The target was the PTS system sorbose subfamily IIB component from Anaerococcus.

Target sequence: MGKVKLCRIDSRLSHGKVVEIWSKELKTETVIIANDEVSRDDFRKKVMDLTIPDDISAYYLKPSEVGVFLKDYEKDVFLIVASAQDLETISKQDIEIPEVNIGIIHMSIGKKSLTEEVAVDEDDLRIFREFLENGSDVYVRLSPYSQRMELKNLFDKN

Starting minibinder sequence: QNITKEEVEKELGPLADEYAKQGLLEVVKIAIKAKKLFKETPDAENLEERYEEFKEYLEDYAEQ

Predicted starting complex, target first:
Amino acid sequence: MGKVKLCRIDSRLSHGKVVEIWSKELKTETVIIANDEVSRDDFRKKVMDLTIPDDISAYYLKPSEVGVFLKDYEKDVFLIVASAQDLETISKQDIEIPEVNIGIIHMSIGKKSLTEEVAVDEDDLRIFREFLENGSDVYVRLSPYSQRMELKNLFDKN
Amino acid sequence: QNITKEEVEKELGPLADEYAKQGLLEVVKIAIKAKKLFKETPDAENLEERYEEFKEYLEDYAEQ
């Protein structure tokens, strides 16, 4: 059974060279893009496929389908979701996620800026705290070449 | 001012040439593949919106 090497949260999912750069860093040959809207939009899948390296297998799933998929899958995977809530949905499917990369969370009503690219609300922070408490590494990082902002430091202050 | 599939196809050629002048070969490959994608895809309800979304996606790729 394949394992999740890392889950990236990115409101834009796959964009630029995200899949190429992170797959190389993680040494994974499979990317799962877990998003309800993309999973039912064949055109959008084909557009995303255009930037996926030829040596990477891409799967476009609903977040609720990731657990069933991984039961019969043998390779380790790079996982991308658009929200902390979709990360939480996946984690409840008996899937360990040892590393959570917060890449981009767009600003929206009720969120506060954490960095230029990341805005969070209290529900996002609750989810991240739960992952930290369960031993997962949780950090903000735009790319593997950027500095990490460790999320545990936010919670240690009180 | 809706765009047609033929107009998208005609715009993607010059767009690819512009990236080729910049030496961005991977972006050129993506633009060429997109010509085929748009030609072969059934008419979408929102072709203009999807083409604009694609152009933003391509520009974002080119910047990285």

All structures and binding effects described here were computed, and none was measured.

## Variant 1: Phe38Tyr and Arg50Glu

With Phe38Tyr and Arg50Glu introduced into the binder together, predicted affinity fell sharply, and the starting design remained the current lead. Phe38, in the binder's second helix, had packed against target Phe43. Arg50, in the third helix, had touched the same ring and formed a salt bridge with target Asp41. The variant could not be placed on the target with confidence. A glutamate would be expected to repel Asp41, and a tyrosine hydroxyl might suit a nonpolar contact poorly, but the two effects could not be separated.

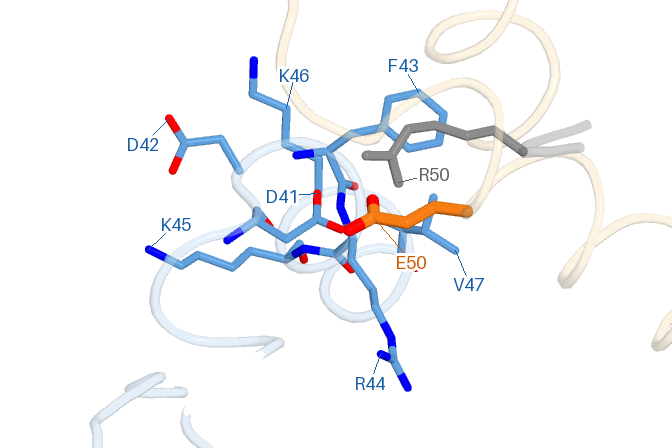
Arg50Glu near target Asp41, Phe43 and Arg44, with the variant laid onto the earlier pose, the old side chain in gray, the new one in orange and target residues in blue. These views use one predicted model apiece and draw its polar contacts as dashes; the text follows the consensus of the predictions, so the two can differ.

## Variant 2: Phe38Leu

The single change Phe38Leu gave a much lower predicted affinity and was discarded. The contact between binder Phe38 and target Phe43 gave way to a model with no reliable binding mode. Leucine is hydrophobic but smaller and lacks a flat aromatic face, so the result suggested that nonpolar character alone was insufficient here.

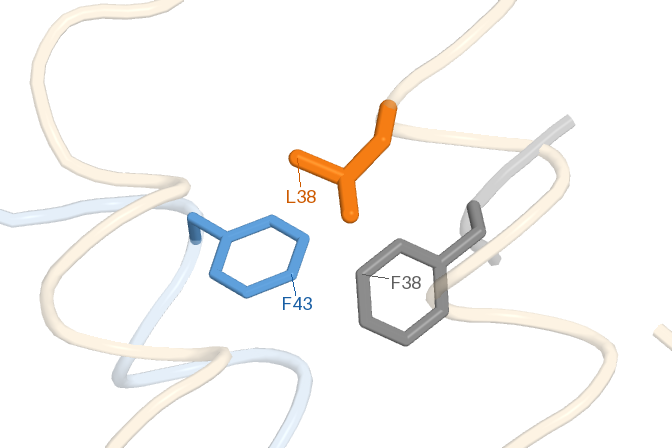
Phe38Leu beside target Phe43, with the variant superimposed on the earlier pose.

## Variant 3: Tyr61Gln and Gln64Tyr

Predicted affinity was lower when Tyr61Gln and Gln64Tyr were made at the binder's C-terminal end, and neither was kept. Tyr61 had rested against target Gly16, Lys17 and Thr51, whereas glutamine reached only His15. Gln64 had contacted target Gly16 and Lys17 and hydrogen-bonded to the Lys17 backbone, but the tyrosine replacing it merely grazed Arg12 and His15. Elsewhere, binder Phe54 gained contact with target Val47, while binder Thr41 left Phe43. Moving the aromatic ring along the chain appeared to loosen the hold on the target's Gly16–Lys17 loop.

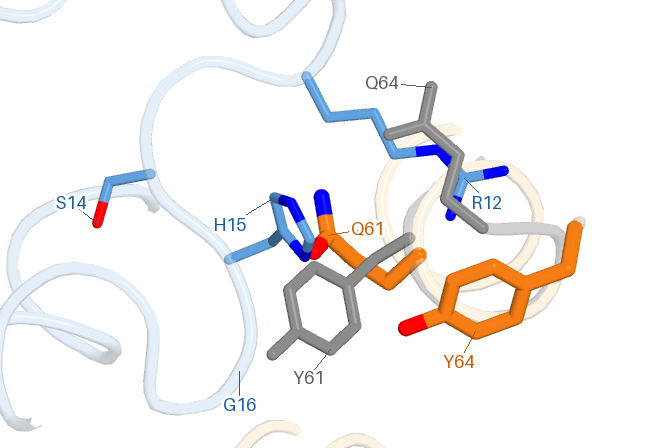
Tyr61Gln and Gln64Tyr near target Arg12, Ser14, His15 and Gly16, with the old binder laid onto the new pose.

## Variant 4: Glu48Lys

Glu48Lys, in the binder's third helix, raised predicted affinity, and this variant became the current lead. Neither side chain made a persistent contact with the target, so the interface did not explain the gain. Reversing a charge on this acidic binder might have eased repulsion within its own fold.

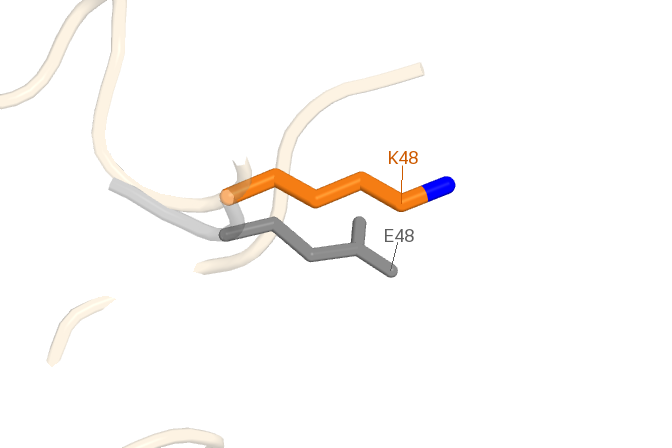
Glu48Lys, with no target residue near enough to be drawn.

## Variant 5: Arg50Tyr

When binder Arg50 was changed to tyrosine (Arg50Tyr), predicted affinity fell, and the current lead was retained. The salt bridge to target Asp41 became a hydrogen bond, and the ring lay against Asp41, Phe43 and Arg44. Binder Glu53 also gained a salt bridge to target Arg44, and binder Phe54 met Val47. These additions apparently did not compensate for removing the positive charge beside Asp41.

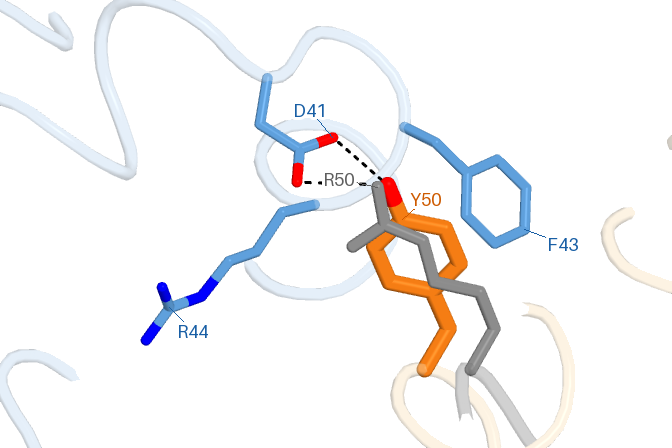
Arg50Tyr among target Asp41, Phe43 and Arg44.

## Variant 6: Tyr57Phe and Gln64Ser

The pair Tyr57Phe and Gln64Ser produced a higher predicted affinity, and both changes were carried forward. Tyr57, in the binder's third helix, had contacted target Ser14, His15, Val47, Met48 and Thr51, with hydrogen bonds to Thr51 and the Ser14 backbone. Phenylalanine kept only the packing on Val47 and Thr51. At the binder's terminus, serine preserved the contact with target Gly16 but lacked glutamine's hydrogen bond to the Lys17 backbone.

Predicted binding thus improved even as hydrogen bonds disappeared. Burying a hydroxyl carries a cost in lost hydration, which the bonds of Tyr57 may not have repaid, although the gain could not be assigned to either change alone.

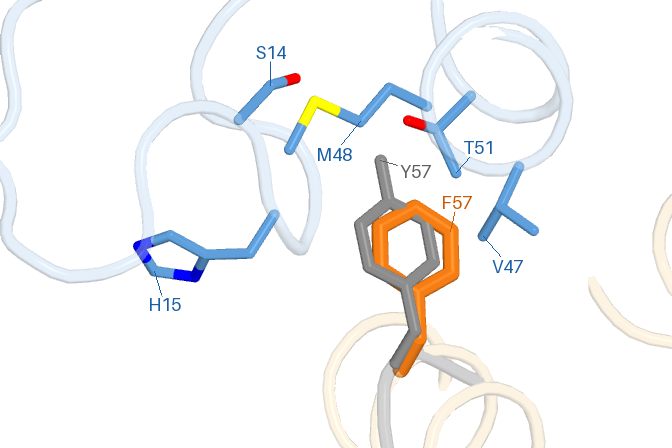
Tyr57Phe beside target Ser14, His15, Val47, Met48 and Thr51.

## Variant 7: Arg50Tyr with Phe57 and Ser64 present

Applied to the new current lead, Arg50Tyr lowered predicted affinity greatly and was not adopted. Tyrosine again traded the salt bridge with target Asp41 for a hydrogen bond, while packing against Phe43 and Arg44. At the other end of the helix, binder Phe57 picked up target His15 and binder Ser64 lost Gly16. The repeated fall supported the inference that the charge of Arg50 mattered.

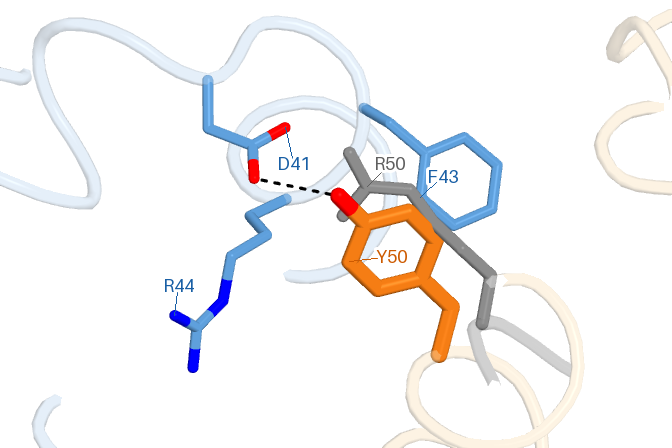
Arg50Tyr next to target Asp41, Phe43 and Arg44.

## Variant 8: Phe57Ile

Predicted affinity dropped with the binder change Phe57Ile, so phenylalanine stayed. The ring had sat against target Val47 and Thr51, which isoleucine only brushed. A new salt bridge between binder Glu53 and target Arg44 did not rescue the variant. The shorter, branched side chain probably lacked the reach to cover this part of the target helix.

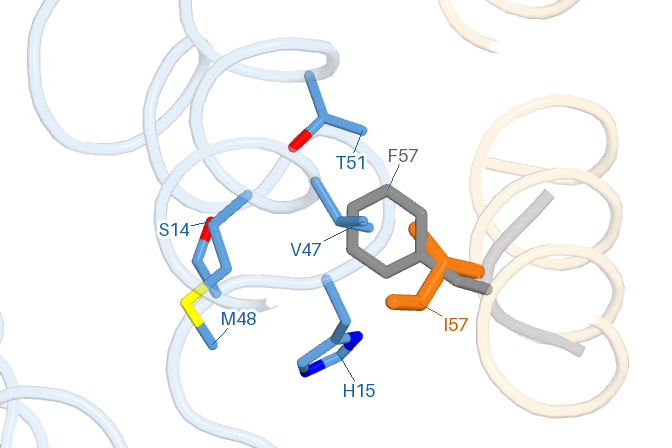
Phe57Ile facing target Val47 and Thr51, with Ser14, His15 and Met48 also drawn.

## Variant 9: Phe57Tyr and Ser64Asn

Combining Phe57Tyr with Ser64Asn in the binder gave a lower predicted affinity, leaving the current lead in place. Tyrosine recovered its contacts with target Ser14, His15 and Met48 and its hydrogen bond to Thr51. Asparagine only skimmed target Gly16 and Lys17, whereas serine had packed against Gly16, and binder Tyr61 gained a backbone hydrogen bond to Lys17. The outcome fitted a cost for burying the hydroxyl, but the looser terminus could equally have been responsible.

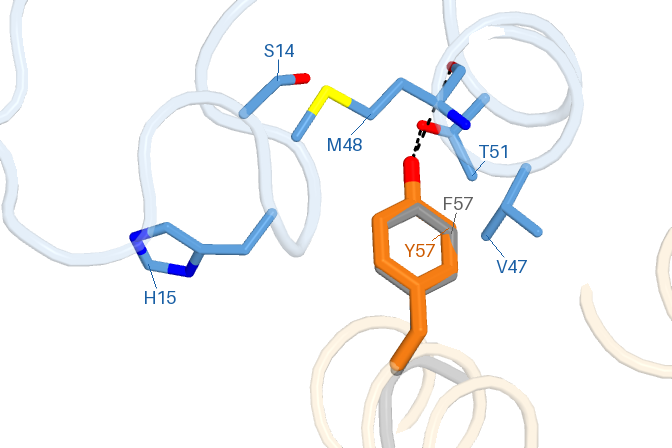
Phe57Tyr alongside target Ser14, His15, Val47, Met48 and Thr51.

## Variant 10: Phe38Ile

Phe38Ile caused a large fall in predicted affinity and was set aside. Without the binder's ring against target Phe43, no dependable pose emerged. Isoleucine and leucine had now behaved alike, suggesting that the shape of phenylalanine was needed, whether to meet Phe43 or to support the binder's own helices.

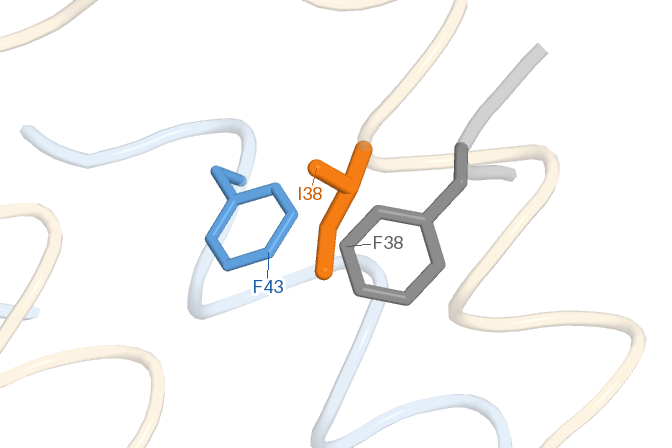
Phe38Ile opposite target Phe43.

## Variant 11: Phe57Tyr and Asp60Glu

For the binder carrying Phe57Tyr and Asp60Glu, predicted affinity was lower, and neither change was retained. Asp60 had formed a salt bridge with target Arg12 and hydrogen bonds to His15 and the Gly16 backbone. Glutamate kept only the salt bridge, probably because its extra methylene carried the carboxylate out of position in this loop. Tyr57 regained its hydrogen bonds to target Thr51 and the Ser14 backbone, while binder Thr41 lost contact with Phe43. The disrupted network at position 60 was a plausible cause, though it was not tested apart from the tyrosine.

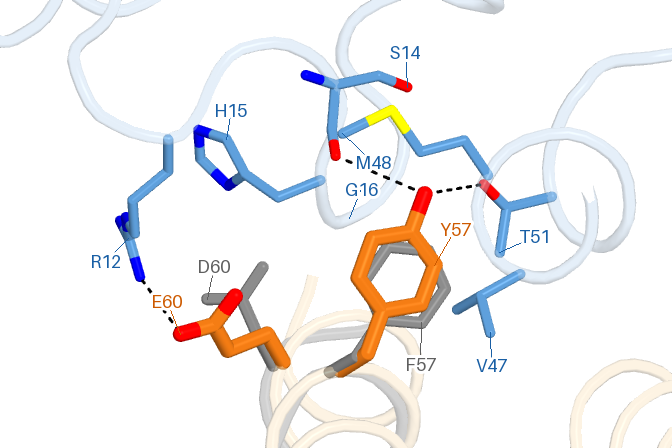
Phe57Tyr and Asp60Glu near target Arg12, His15, Gly16, Val47 and Thr51.

## Variant 12: Ile30Ala

Ile30Ala, in the binder's second helix, left predicted affinity far lower, and the current lead was unchanged. Isoleucine had packed against target Leu50, and the alanine variant had no trustworthy modelled pose. A lone methyl group was presumably too small to cover the leucine or fill the surrounding space.

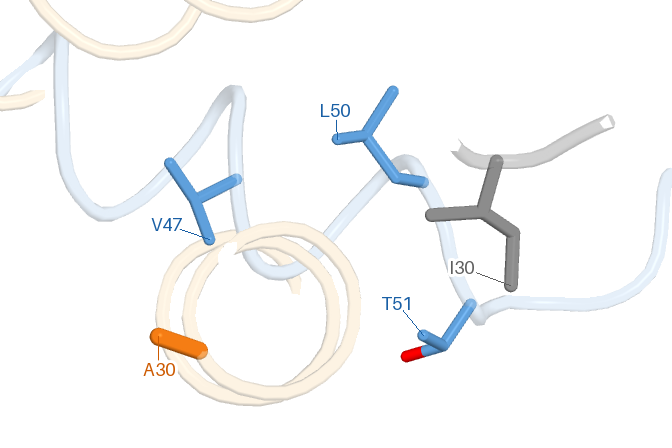
Ile30Ala near target Val47, Leu50 and Thr51, with the variant overlaid on the earlier pose.

## Variant 13: Glu26Phe

A steep fall in predicted affinity followed Glu26Phe, which was dropped. Glu26, also in the binder's second helix, had made only glancing contact with target Lys17, yet the variant could not be positioned confidently. So light a contact did not account for the effect. A bulky nonpolar ring may have crowded this charged edge of the interface.

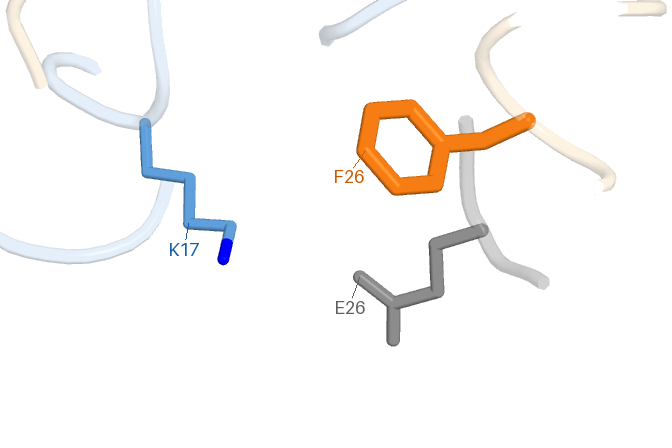
Glu26Phe near target Lys17, with the variant placed on the earlier pose.

## Variant 14: Asp17Glu and Ile30Val

Predicted affinity rose with Asp17Glu and Ile30Val, and both entered the current lead. Position 17, in the binder's first helix, had no lasting target contact before or after the change. Val30 maintained the contact with target Leu50 and added one with Thr51. Unlike alanine, valine retains a branched nonpolar surface, and its smaller size relative to isoleucine may have allowed a closer fit. Glutamate also favors helices more than aspartate does, so either change could have contributed.

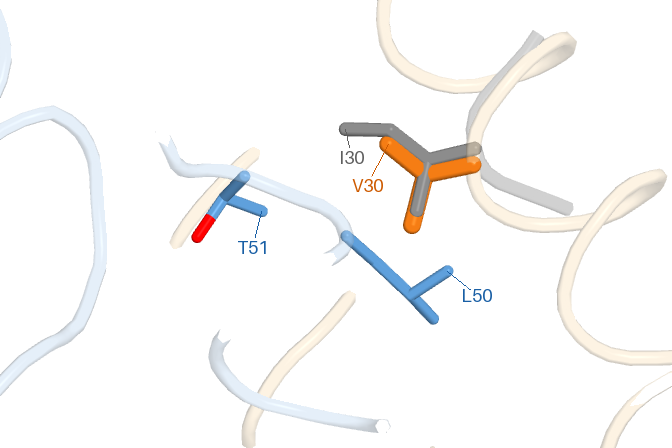
Ile30Val against target Leu50 and Thr51.

## Variant 15: Tyr61Trp

Enlarging the binder's ring through Tyr61Trp reduced predicted affinity substantially, so tyrosine was kept. Tryptophan still touched target Gly16 and Thr51 but exchanged Lys17 for Leu50. Binder Val30 lost its contact with target Thr51, and binder Asp60 its hydrogen bond to His15. The larger ring seemed to displace its neighbors, at a cost that outweighed relief of the like-charge approach between binder Glu26 and target Glu20.

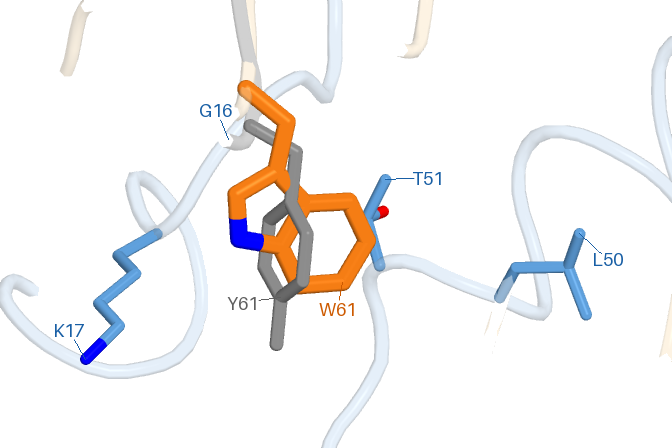
Tyr61Trp among target Gly16, Lys17, Leu50 and Thr51.

## Variant 16: Asn46Met and Arg50Tyr

With Asn46Met and Arg50Tyr together, predicted affinity was much lower, and the current lead stood. Position 46, in a binder loop, made no steady target contact with either side chain. Tyr50 packed against target Asp41 and Phe43, once more with a hydrogen bond in place of the salt bridge. Binder Leu37 gained target Leu50, binder Glu53 paired with Arg44, and Glu26 moved away from target Glu20. However, binder Val30 lost target Leu50 and Phe57 lost Val47. The fall matched the earlier Arg50Tyr variants, although a contribution from methionine could not be excluded.

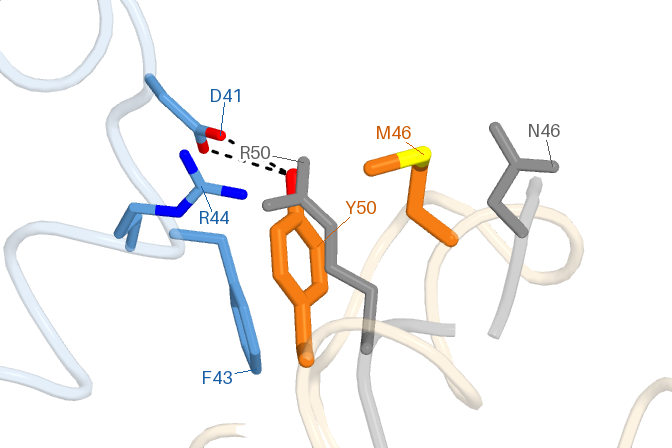
Arg50Tyr and Asn46Met, with target Asp41, Phe43 and Arg44 drawn.

## The final design and the preferences of the target

The best design was variant 14, which carried Asp17Glu, Ile30Val, Glu48Lys, Tyr57Phe and Gln64Ser. Its predicted affinity was far higher than that of the starting design, and its interface was modelled with confidence.

Final sequence: QNITKEEVEKELGPLAEEYAKQGLLEVVKVAIKAKKLFKETPDAENLKERYEEFKEFLEDYAES

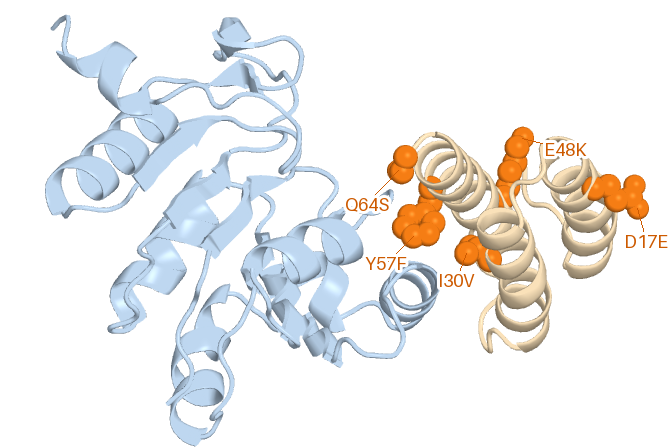
The final complex, with the target in pale blue, the binder in pale orange and the side chains that differ from the start as orange spheres.

The predictions favored a closely fitted nonpolar surface along the target helix from Phe43 to Thr51. Target Phe43 was best met by phenylalanine at binder position 38, supported by Leu37 and Thr41. Target Leu50 called for a branched hydrophobic residue at position 30, with binder Lys33 alongside. Target Val47, Met48 and Thr51 suited an aromatic ring at position 57, where the best designs had phenylalanine.

Polar anchors were favored on either side. At one end, binder Arg50 supplied a positive charge for target Asp41. At the other, the short carboxylate of binder Asp60 engaged target Arg12, His15 and the Gly16 backbone. Binder Tyr61 and a small terminal serine covered target Gly16 and Lys17, with Ser64 hydrogen-bonding to the Lys17 backbone in the final model.

The predictions argued against aliphatic replacements at binder positions 38 and 57, alanine at 30, tryptophan at 61, phenylalanine at 26 and loss of the positive charge at 50. Glutamate at 60 and glutamine at 61 were also disfavored, though only in combination with other changes. Overall, predicted affinity appeared to depend more on side-chain fit and well-placed charges than on added contacts or hydrogen bonds.